# Side-chain preferences of a nanobody modelled against a RelE/ParE family toxin

The target is a type II toxin-antitoxin system RelE/ParE family toxin from Flavobacterium.

Target sequence: MIRKVIISSKAQNSLVEIAGYIENKFSVNARIIFMKKFRDSVLIASENPKIFPLSLNDKKLHKCVVTKQTSFLYKFNPTKLEIISIFDTRQNPNKIKKDIK

Starting nanobody sequence: QVQLVESGGGLVQPGGSLRLSCAASRSILGFLDTGWYRQAPGKERESVASHTFEETTKYADSVKGRFTISRDNAKNTVYLQMNSLKPEDTAVYYCTTSGAPFGLESWGQGTQVTVSS

Structure prediction before any mutation:
């Protein structure tokens, strides 16, 4: 059936930061849309975890692209899907500085 | 995963007011549904109020117009303002979160509200 989803403390903190950034930069409605896309992507991975490719640097982790800016890394076994990290390019001020230069 | 701690319960006379607070160990307001349940002695647990991640609120018919759920993102806290309290509101009140498919369902330990003359 559907695997039990476990989200690490680090990933939870990142999700909160990303959602907060989106709400502050754009709107509450934009945050709601992002959160729905994120929830839908987690559901897909929990049902069919091999559908998303392995990460470039770690053969044991899969990468799901939620939006152009947000992805998460996960691992799984027959009963569980564990979200290890969530990252978003908008949270990297060094990339913004590089683009501006 | 998310720890919830309720406070603000107590003994109050009919017609009085109380404000329950639910502090979360992590920010839950941006990606979880939150709510309040209650259980009176000898009765089944019932939903009192809910606040979805889509900013929709719902109330049980028995409390509509008297109770208000709200949240404070800065304090990572959910509130239940209870006005015009009646003896039938006597119960243990529980704060909850629901975050399916994340598996982030959590319940607090409960806080006792007693409405008595």
């Amino acid at each position: 059936m559907i695997r039990k989803v476990i989200i690490s403390s680090k990933a939870q903190n990142s999700l909160v930061e990303i959602a907060g950034y989106i709400e502050n930069k754009f709107s509450v409605n934009a945050r709601i849309i992002f959160m729905k896309k994120f929830r839908d992507s987690v559901l897909i991975a929990s049902e069919n975890p091999k559908i998303f490719p392995l990460s470039l640097n770690d053969k044991k982790l899969h990468k799901c692209v939620v939006t152009k800016q947000t992805s998460f890394l996960y691992k799984f076994n027959p009963t569980k899907l564990e979200i290890i990290s969530i990252f978003d390019t908008r949270q990297n001020p060094n990339k913004i500085k590089k683009d501006i230069k | 995963q998310v720890q919830l701690v309720e406070s603000g319960g107590g003994l109050v006379q009919p017609g009085g007011s109380l404000r329950l607070s639910c502090a979360a160990s992590r920010s839950i307001l941006g990606f979880l549904d939150t709510g309040w349940y209650r259980q009176a002695p000898g009765k089944e647990r019932e939903s009192v109020a809910s606040h979805t991640f889509e900013e929709t609120t719902k109330y049980a018919d028995s409390v509509k117009g008297r109770f208000t759920i709200s949240r404070d993102n800065a304090k990572n806290t959910v509130y239940l303002q209870m006005n015009s309290l009646k003896p039938e509101d006597t119960a243990v009140y529980y704060c909850t979160t629901s975050g399916a498919p994340f598996g982030l369902e959590s319940w607090g330990q409960g806080t006792q509200v007693t409405v008595s003359s």

All structures and binding effects described here are computed rather than measured.

## 1. D33->Y

The first swap places a tyrosine in the binder's CDR1, where D33 only grazes target R39. The variant is predicted to associate less readily than the parent sequence, which is retained. No reliable pose emerges, but a bulky ring may fit poorly here, or the negative charge may be useful near the arginine.

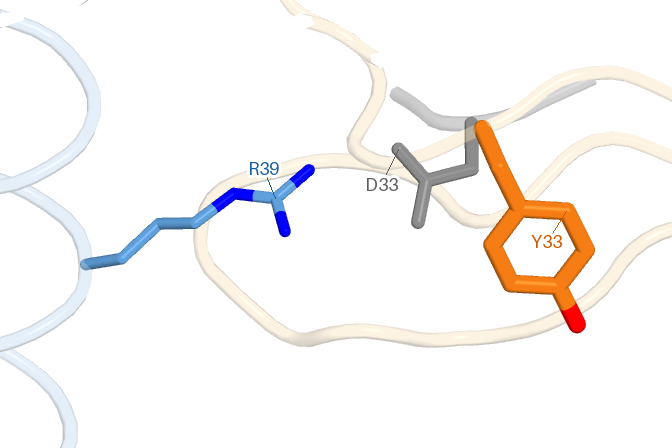
D33->Y laid onto the parent's pose, with the old side chain in gray, the new one in orange and target R39 in blue. These views use one predicted model apiece and draw its polar contacts as dashes; a bond that most other predictions lack is treated as absent in the text.

## 2. G103->R

In CDR3, binder G103 makes marginal contact with target V5. The binder bearing G103->R is predicted to underperform the parent sequence, so glycine stays. Its placement is uncertain, though a long, charged side chain plausibly suits neither the loop's shape nor the nonpolar valine.

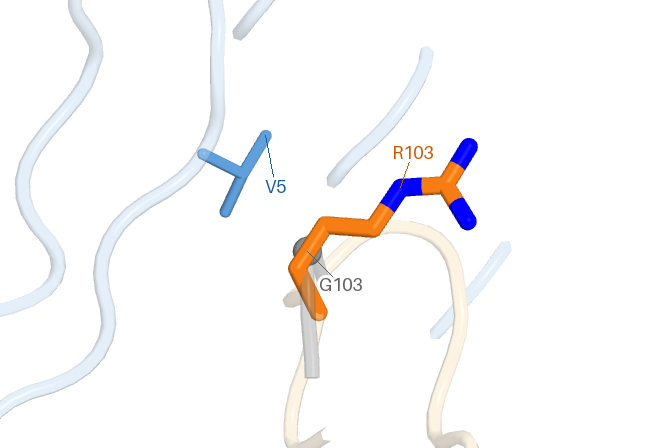
G103->R beside target V5.

## 3. F102->W

Binder F102, also in CDR3, rests against target M35, F38 and R39. In the F102->W variant, predicted recognition of the target is poorer than in the parent sequence, and the swap is dropped. The complex cannot be modelled with confidence. Tryptophan is still aromatic, so its larger size or different shape may be the difficulty.

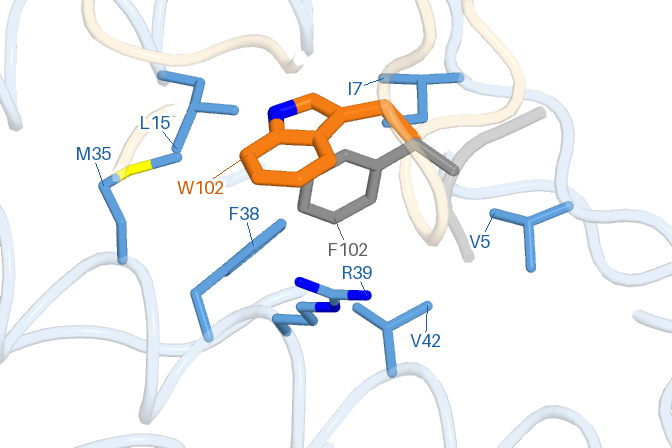
F102->W among target residues including L15, M35, F38 and R39.

## 4. L32->Q

Binder L32 lies in CDR1 and has no consistent contact with the target. L32->Q is expected to leave the nanobody less able to bind, and the parent sequence stands. There is no dependable pose, and contacts do not explain the loss. The leucine may support the loop from within.

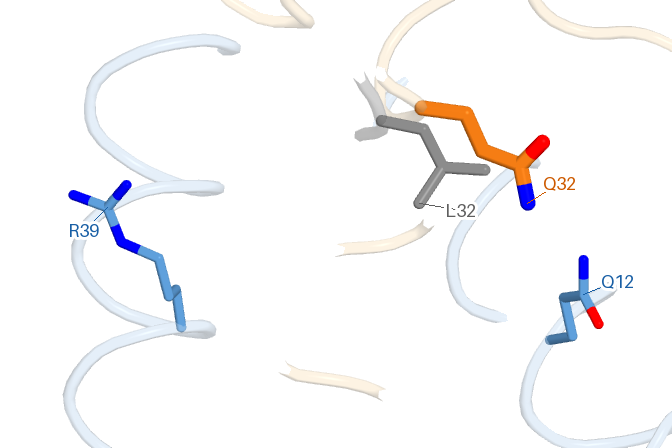
L32->Q with target Q12 and R39.

## 5. F53->W

In CDR2, binder F53 lies against M35 and R39 on a target helix. The interface computed for F53->W is better than that of the parent sequence, and the swap is carried forward. W53 keeps both contacts and adds target I32 and K36. The broader indole probably covers more of the helix, including the nonpolar stems of the lysine and arginine.

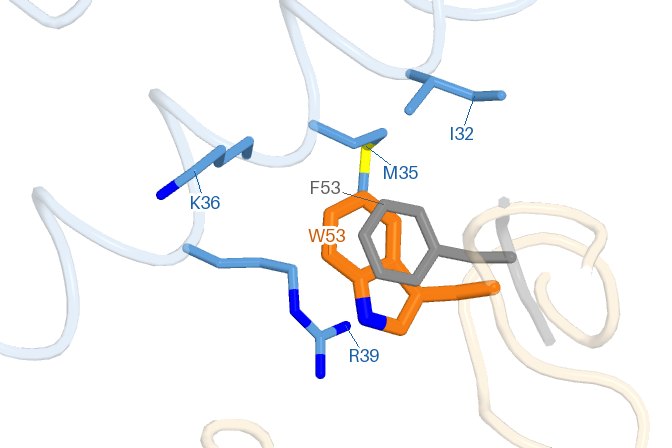
F53->W with target I32, M35, K36 and R39.

## 6. P101->I

Binder P101 in CDR3 sits against target R39, V42 and L43. The P101->I variant is predicted to associate far less readily than the parent sequence and is discarded. It yields no trustworthy pose. Since isoleucine is also nonpolar, the loss suggests that proline's compact ring or its restraint of the backbone matters.

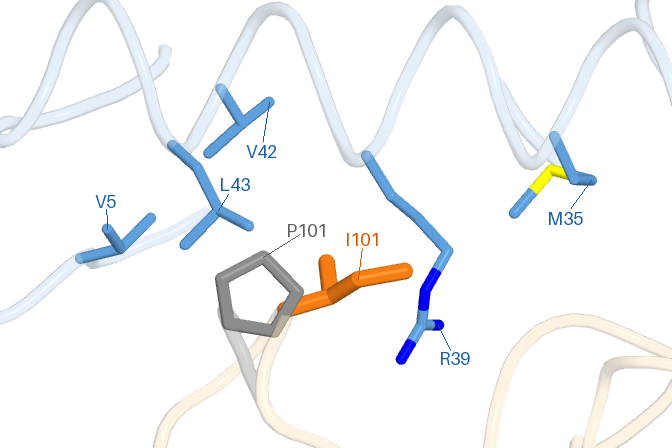
P101->I laid onto the parent's pose, near target residues including R39, V42 and L43.

## 7. W53->S

This swap puts a small, polar serine where binder W53 spans target I32, M35, K36 and R39. The resulting binder is predicted to fall far short of the parent sequence, so W53 remains. The variant cannot be placed reliably, but serine presumably leaves most of that helical surface uncovered.

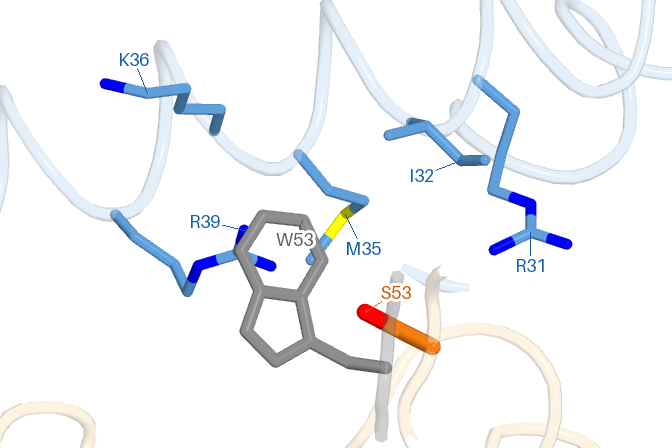
W53->S with target R31, I32, M35, K36 and R39.

## 8. I28->L

Binder I28 in CDR1 leans on target Q12. In the I28->L variant, modelled recognition is about equal to that of the parent sequence, which keeps isoleucine. L28 meets the same glutamine, suggesting that this contact tolerates either branching pattern in an aliphatic side chain of this size.

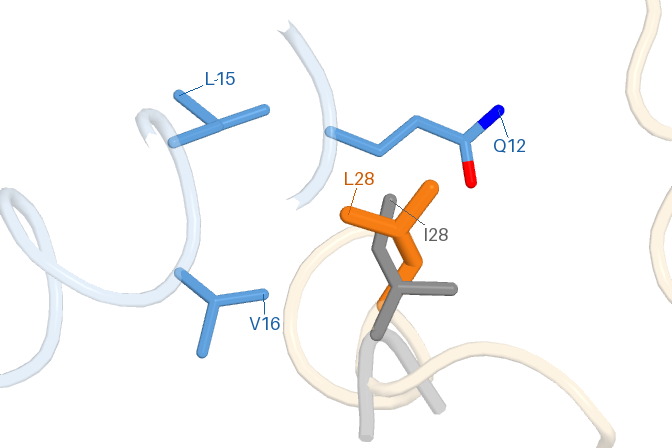
I28->L with target Q12, L15 and V16.

## 9. W53->M

Methionine now replaces the binder tryptophan that covers target I32, M35, K36 and R39. W53->M is expected to leave the nanobody much less able to bind than the parent sequence, and it is not adopted. Its pose is unresolved. Taken with phenylalanine and serine, the result implies that the site favors a broad, rigid aromatic face, which a flexible hydrophobic chain cannot supply.

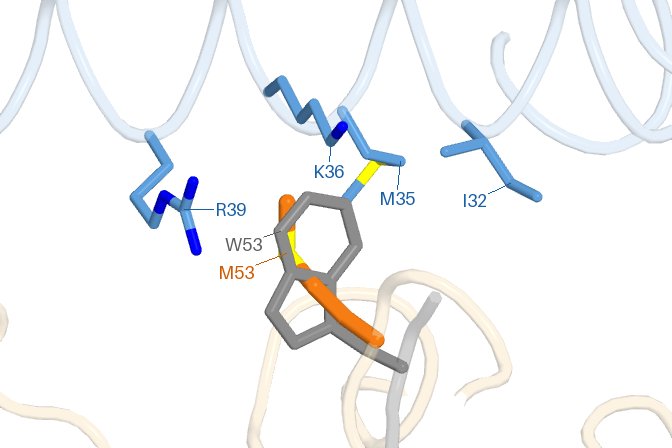
W53->M with target I32, M35, K36 and R39.

## 10. F31->V

Binder F31 in CDR1 contacts target V16, A19 and M35 and forms a backbone hydrogen bond with target R39. The predicted interface for F31->V is better, and this variant becomes the parent sequence.

V31 keeps the hydrogen bond and the contacts with target V16 and M35, while exchanging A19 for L15. Elsewhere, binder R26 gains a hydrogen bond to target N13, and binder F102 reaches target L15. The smaller hydrophobic residue may seat more easily against the helices and let neighboring residues settle.

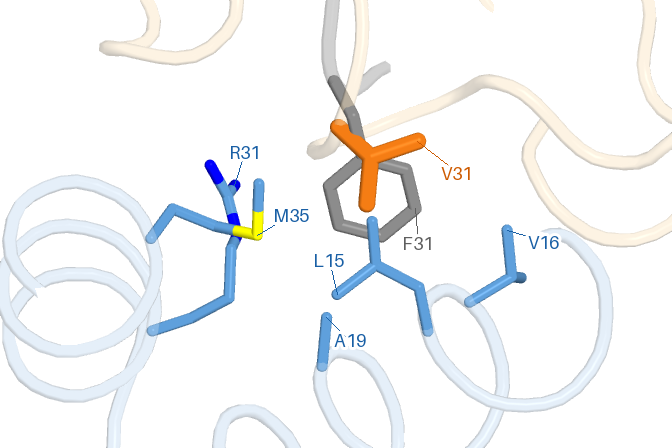
F31->V with target L15, V16, A19, R31 and M35.

## 11. E55->W

Binder E55 in CDR2 forms a salt bridge with target R31. The E55->W variant is predicted to associate much less readily than the parent sequence, so glutamate is kept. W55 lies against target V28, R31 and I32, but the salt bridge is gone. Binder W53 also loses its backbone hydrogen bond to target R31 and its contact with target I32. The new packing apparently cannot repay the lost charge pair and the disturbed neighbor.

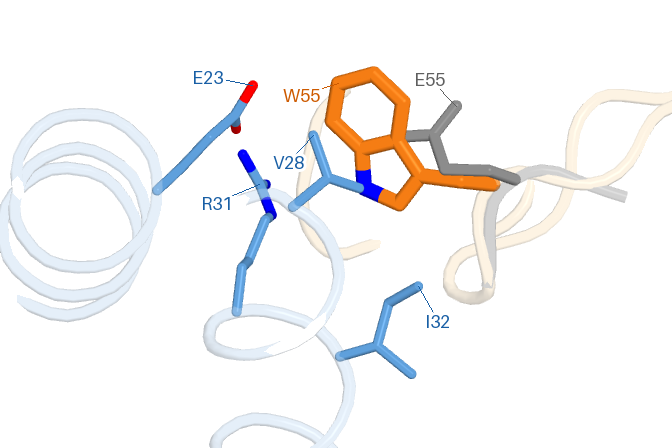
E55->W with target E23, V28, R31 and I32.

## 12. F102->D

The ring of binder F102 now touches target L15, M35, F38 and R39. The binder bearing F102->D underperforms the parent sequence in the prediction and is set aside. D102 merely brushes target V5, while binder P101 shifts from target R39 to V5. A short carboxylate is probably ill suited to this largely hydrophobic patch, even with an arginine nearby.

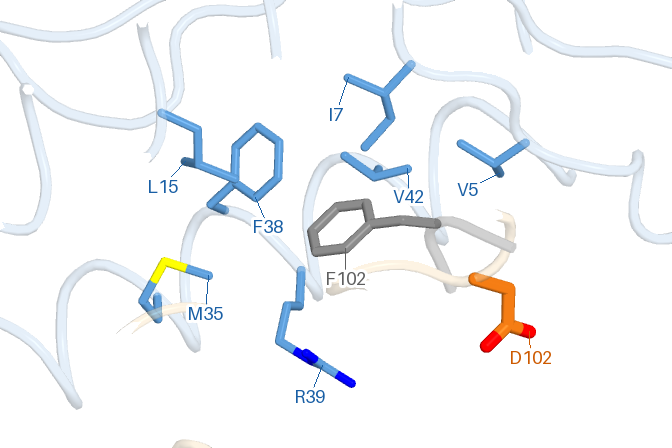
F102->D among target residues including V5, L15, M35, F38 and R39.

## 13. E55->G

This swap removes the side chain through which binder E55 pairs with target R31. Predicted recognition is far poorer than in the parent sequence, which is unchanged. G55 holds no lasting contact with the target. Since both a large and a minimal replacement fare badly, the missing salt bridge is the likeliest shared cause, although glycine may also loosen the loop.

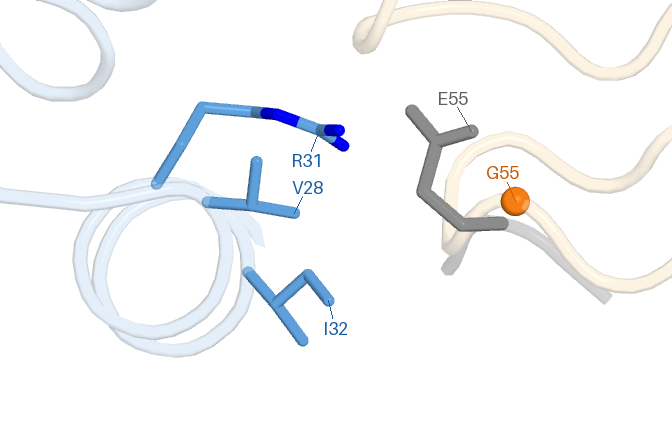
E55->G with target V28, R31 and I32.

## 14. V31->G

Binder V31 nestles against target L15, V16 and M35, with a backbone hydrogen bond to target R39. V31->G is expected to leave the nanobody far less able to bind than the parent sequence, so valine stays.

G31 only skims target A19, R31, M35 and R39. New contacts from binder L32 to target V16 and from binder F102 to target V42 do not compensate. The position seems to need a hydrophobic side chain, with valine fitting better than the larger phenylalanine.

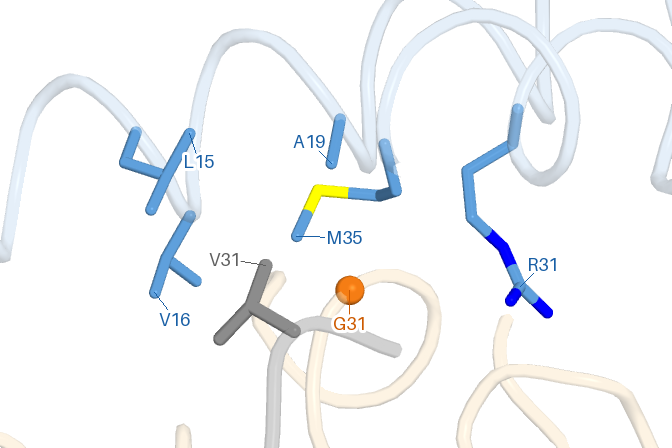
V31->G with target L15, V16, A19, R31 and M35.

## 15. F102->P

Proline replaces binder F102, whose ring meets target L15, M35, F38 and R39. The computed interface is worse than that of the parent sequence, and phenylalanine is retained.

P102 instead contacts target V5, V42 and L43, and binder P101 picks up target F38. Target R39 loses its packing with binder W53 and P101, along with its backbone hydrogen bond to binder A100. A second consecutive proline probably reshapes CDR3 and disrupts the contacts around this arginine.

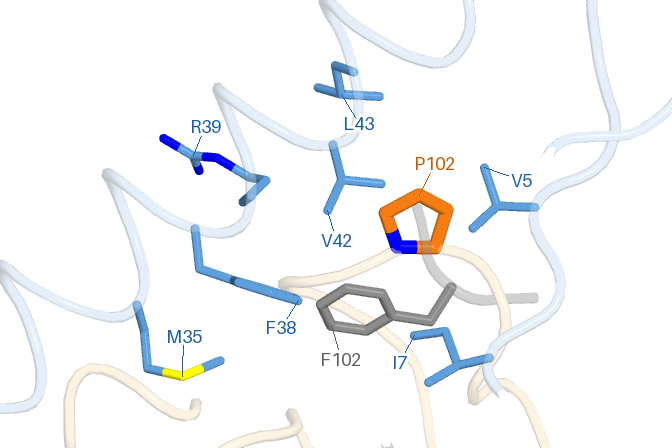
F102->P among target residues including V5, F38, R39, V42 and L43.

## 16. R26->N

Binder R26 in CDR1 forms hydrogen bonds with target S9 and N13 and also rests on S9. The R26->N variant is predicted to associate about as readily as the parent sequence, which keeps arginine. The shorter N26 makes only glancing contact with target Q12 and N13. The lost hydrogen bonds thus appear to contribute little, perhaps because water can satisfy the same groups.

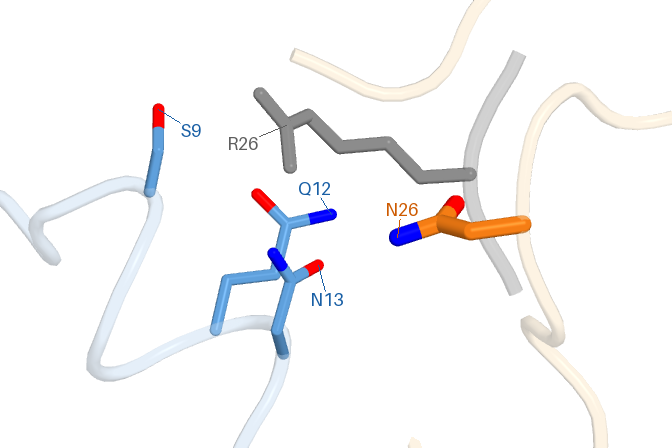
R26->N with target S9, Q12 and N13.

## 17. G30->I

Binder G30 in CDR1 engages target R31 through a backbone hydrogen bond. The binder bearing G30->I is predicted to outperform the parent sequence, and the swap is kept.

I30 preserves the hydrogen bond and adds packing against target R31. Binder I28 also gains contacts with target Q12 and V16, and binder F102 with target I7. Isoleucine probably covers the arginine's aliphatic stem, and it may steady the loop by restricting a flexible backbone.

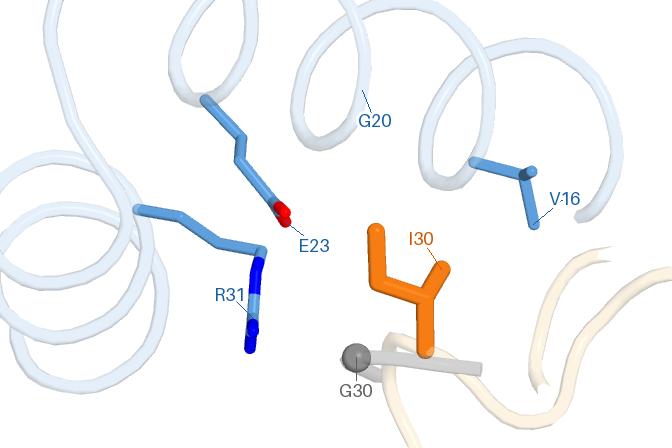
G30->I with target V16, G20, E23 and R31.

## The resulting design and what the target favors

The best design carries G30->I + F31->V + F53->W. It is predicted to bind far better than the starting nanobody, and its interface is modelled with confidence.

Final sequence: QVQLVESGGGLVQPGGSLRLSCAASRSILIVLDTGWYRQAPGKERESVASHTWEETTKYADSVKGRFTISRDNAKNTVYLQMNSLKPEDTAVYYCTTSGAPFGLESWGQGTQVTVSS

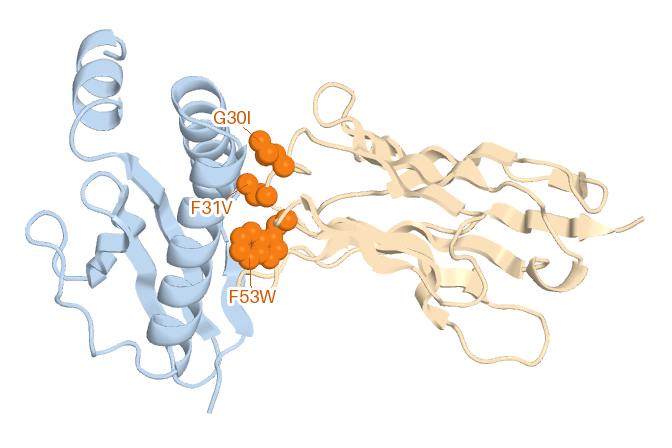
The whole final complex, with the target in pale blue, the binder in pale orange and the side chains of G30->I + F31->V + F53->W as orange spheres.

The predictions favor a binder that covers the target's hydrophobic helical surface around L15, V16, I32, M35 and F38 while engaging its arginines R31 and R39. In the binder's CDR1, this means branched aliphatic residues, isoleucine at 30 and compact valine at 31. In CDR2, it means a broad aromatic ring at 53 and a glutamate at 55 to pair with target R31. In CDR3, the favored arrangement is P101, F102 and G103, with the proline and phenylalanine both lying against target R39. Binder positions 26 and 28 appear more tolerant, though each is tested with only one alternative.

The largest predicted losses come from removing the side chain at binder position 31, giving up the aromatic ring at 53, losing the charge at 55 or replacing proline with isoleucine at 101. The predictions also disfavor tryptophan, aspartate or proline at 102, arginine at 103, glutamine at 32 and tyrosine at 33. Added bulk is favored only at particular sites: tryptophan improves the modelled interface at 53 but weakens it at 55 and 102.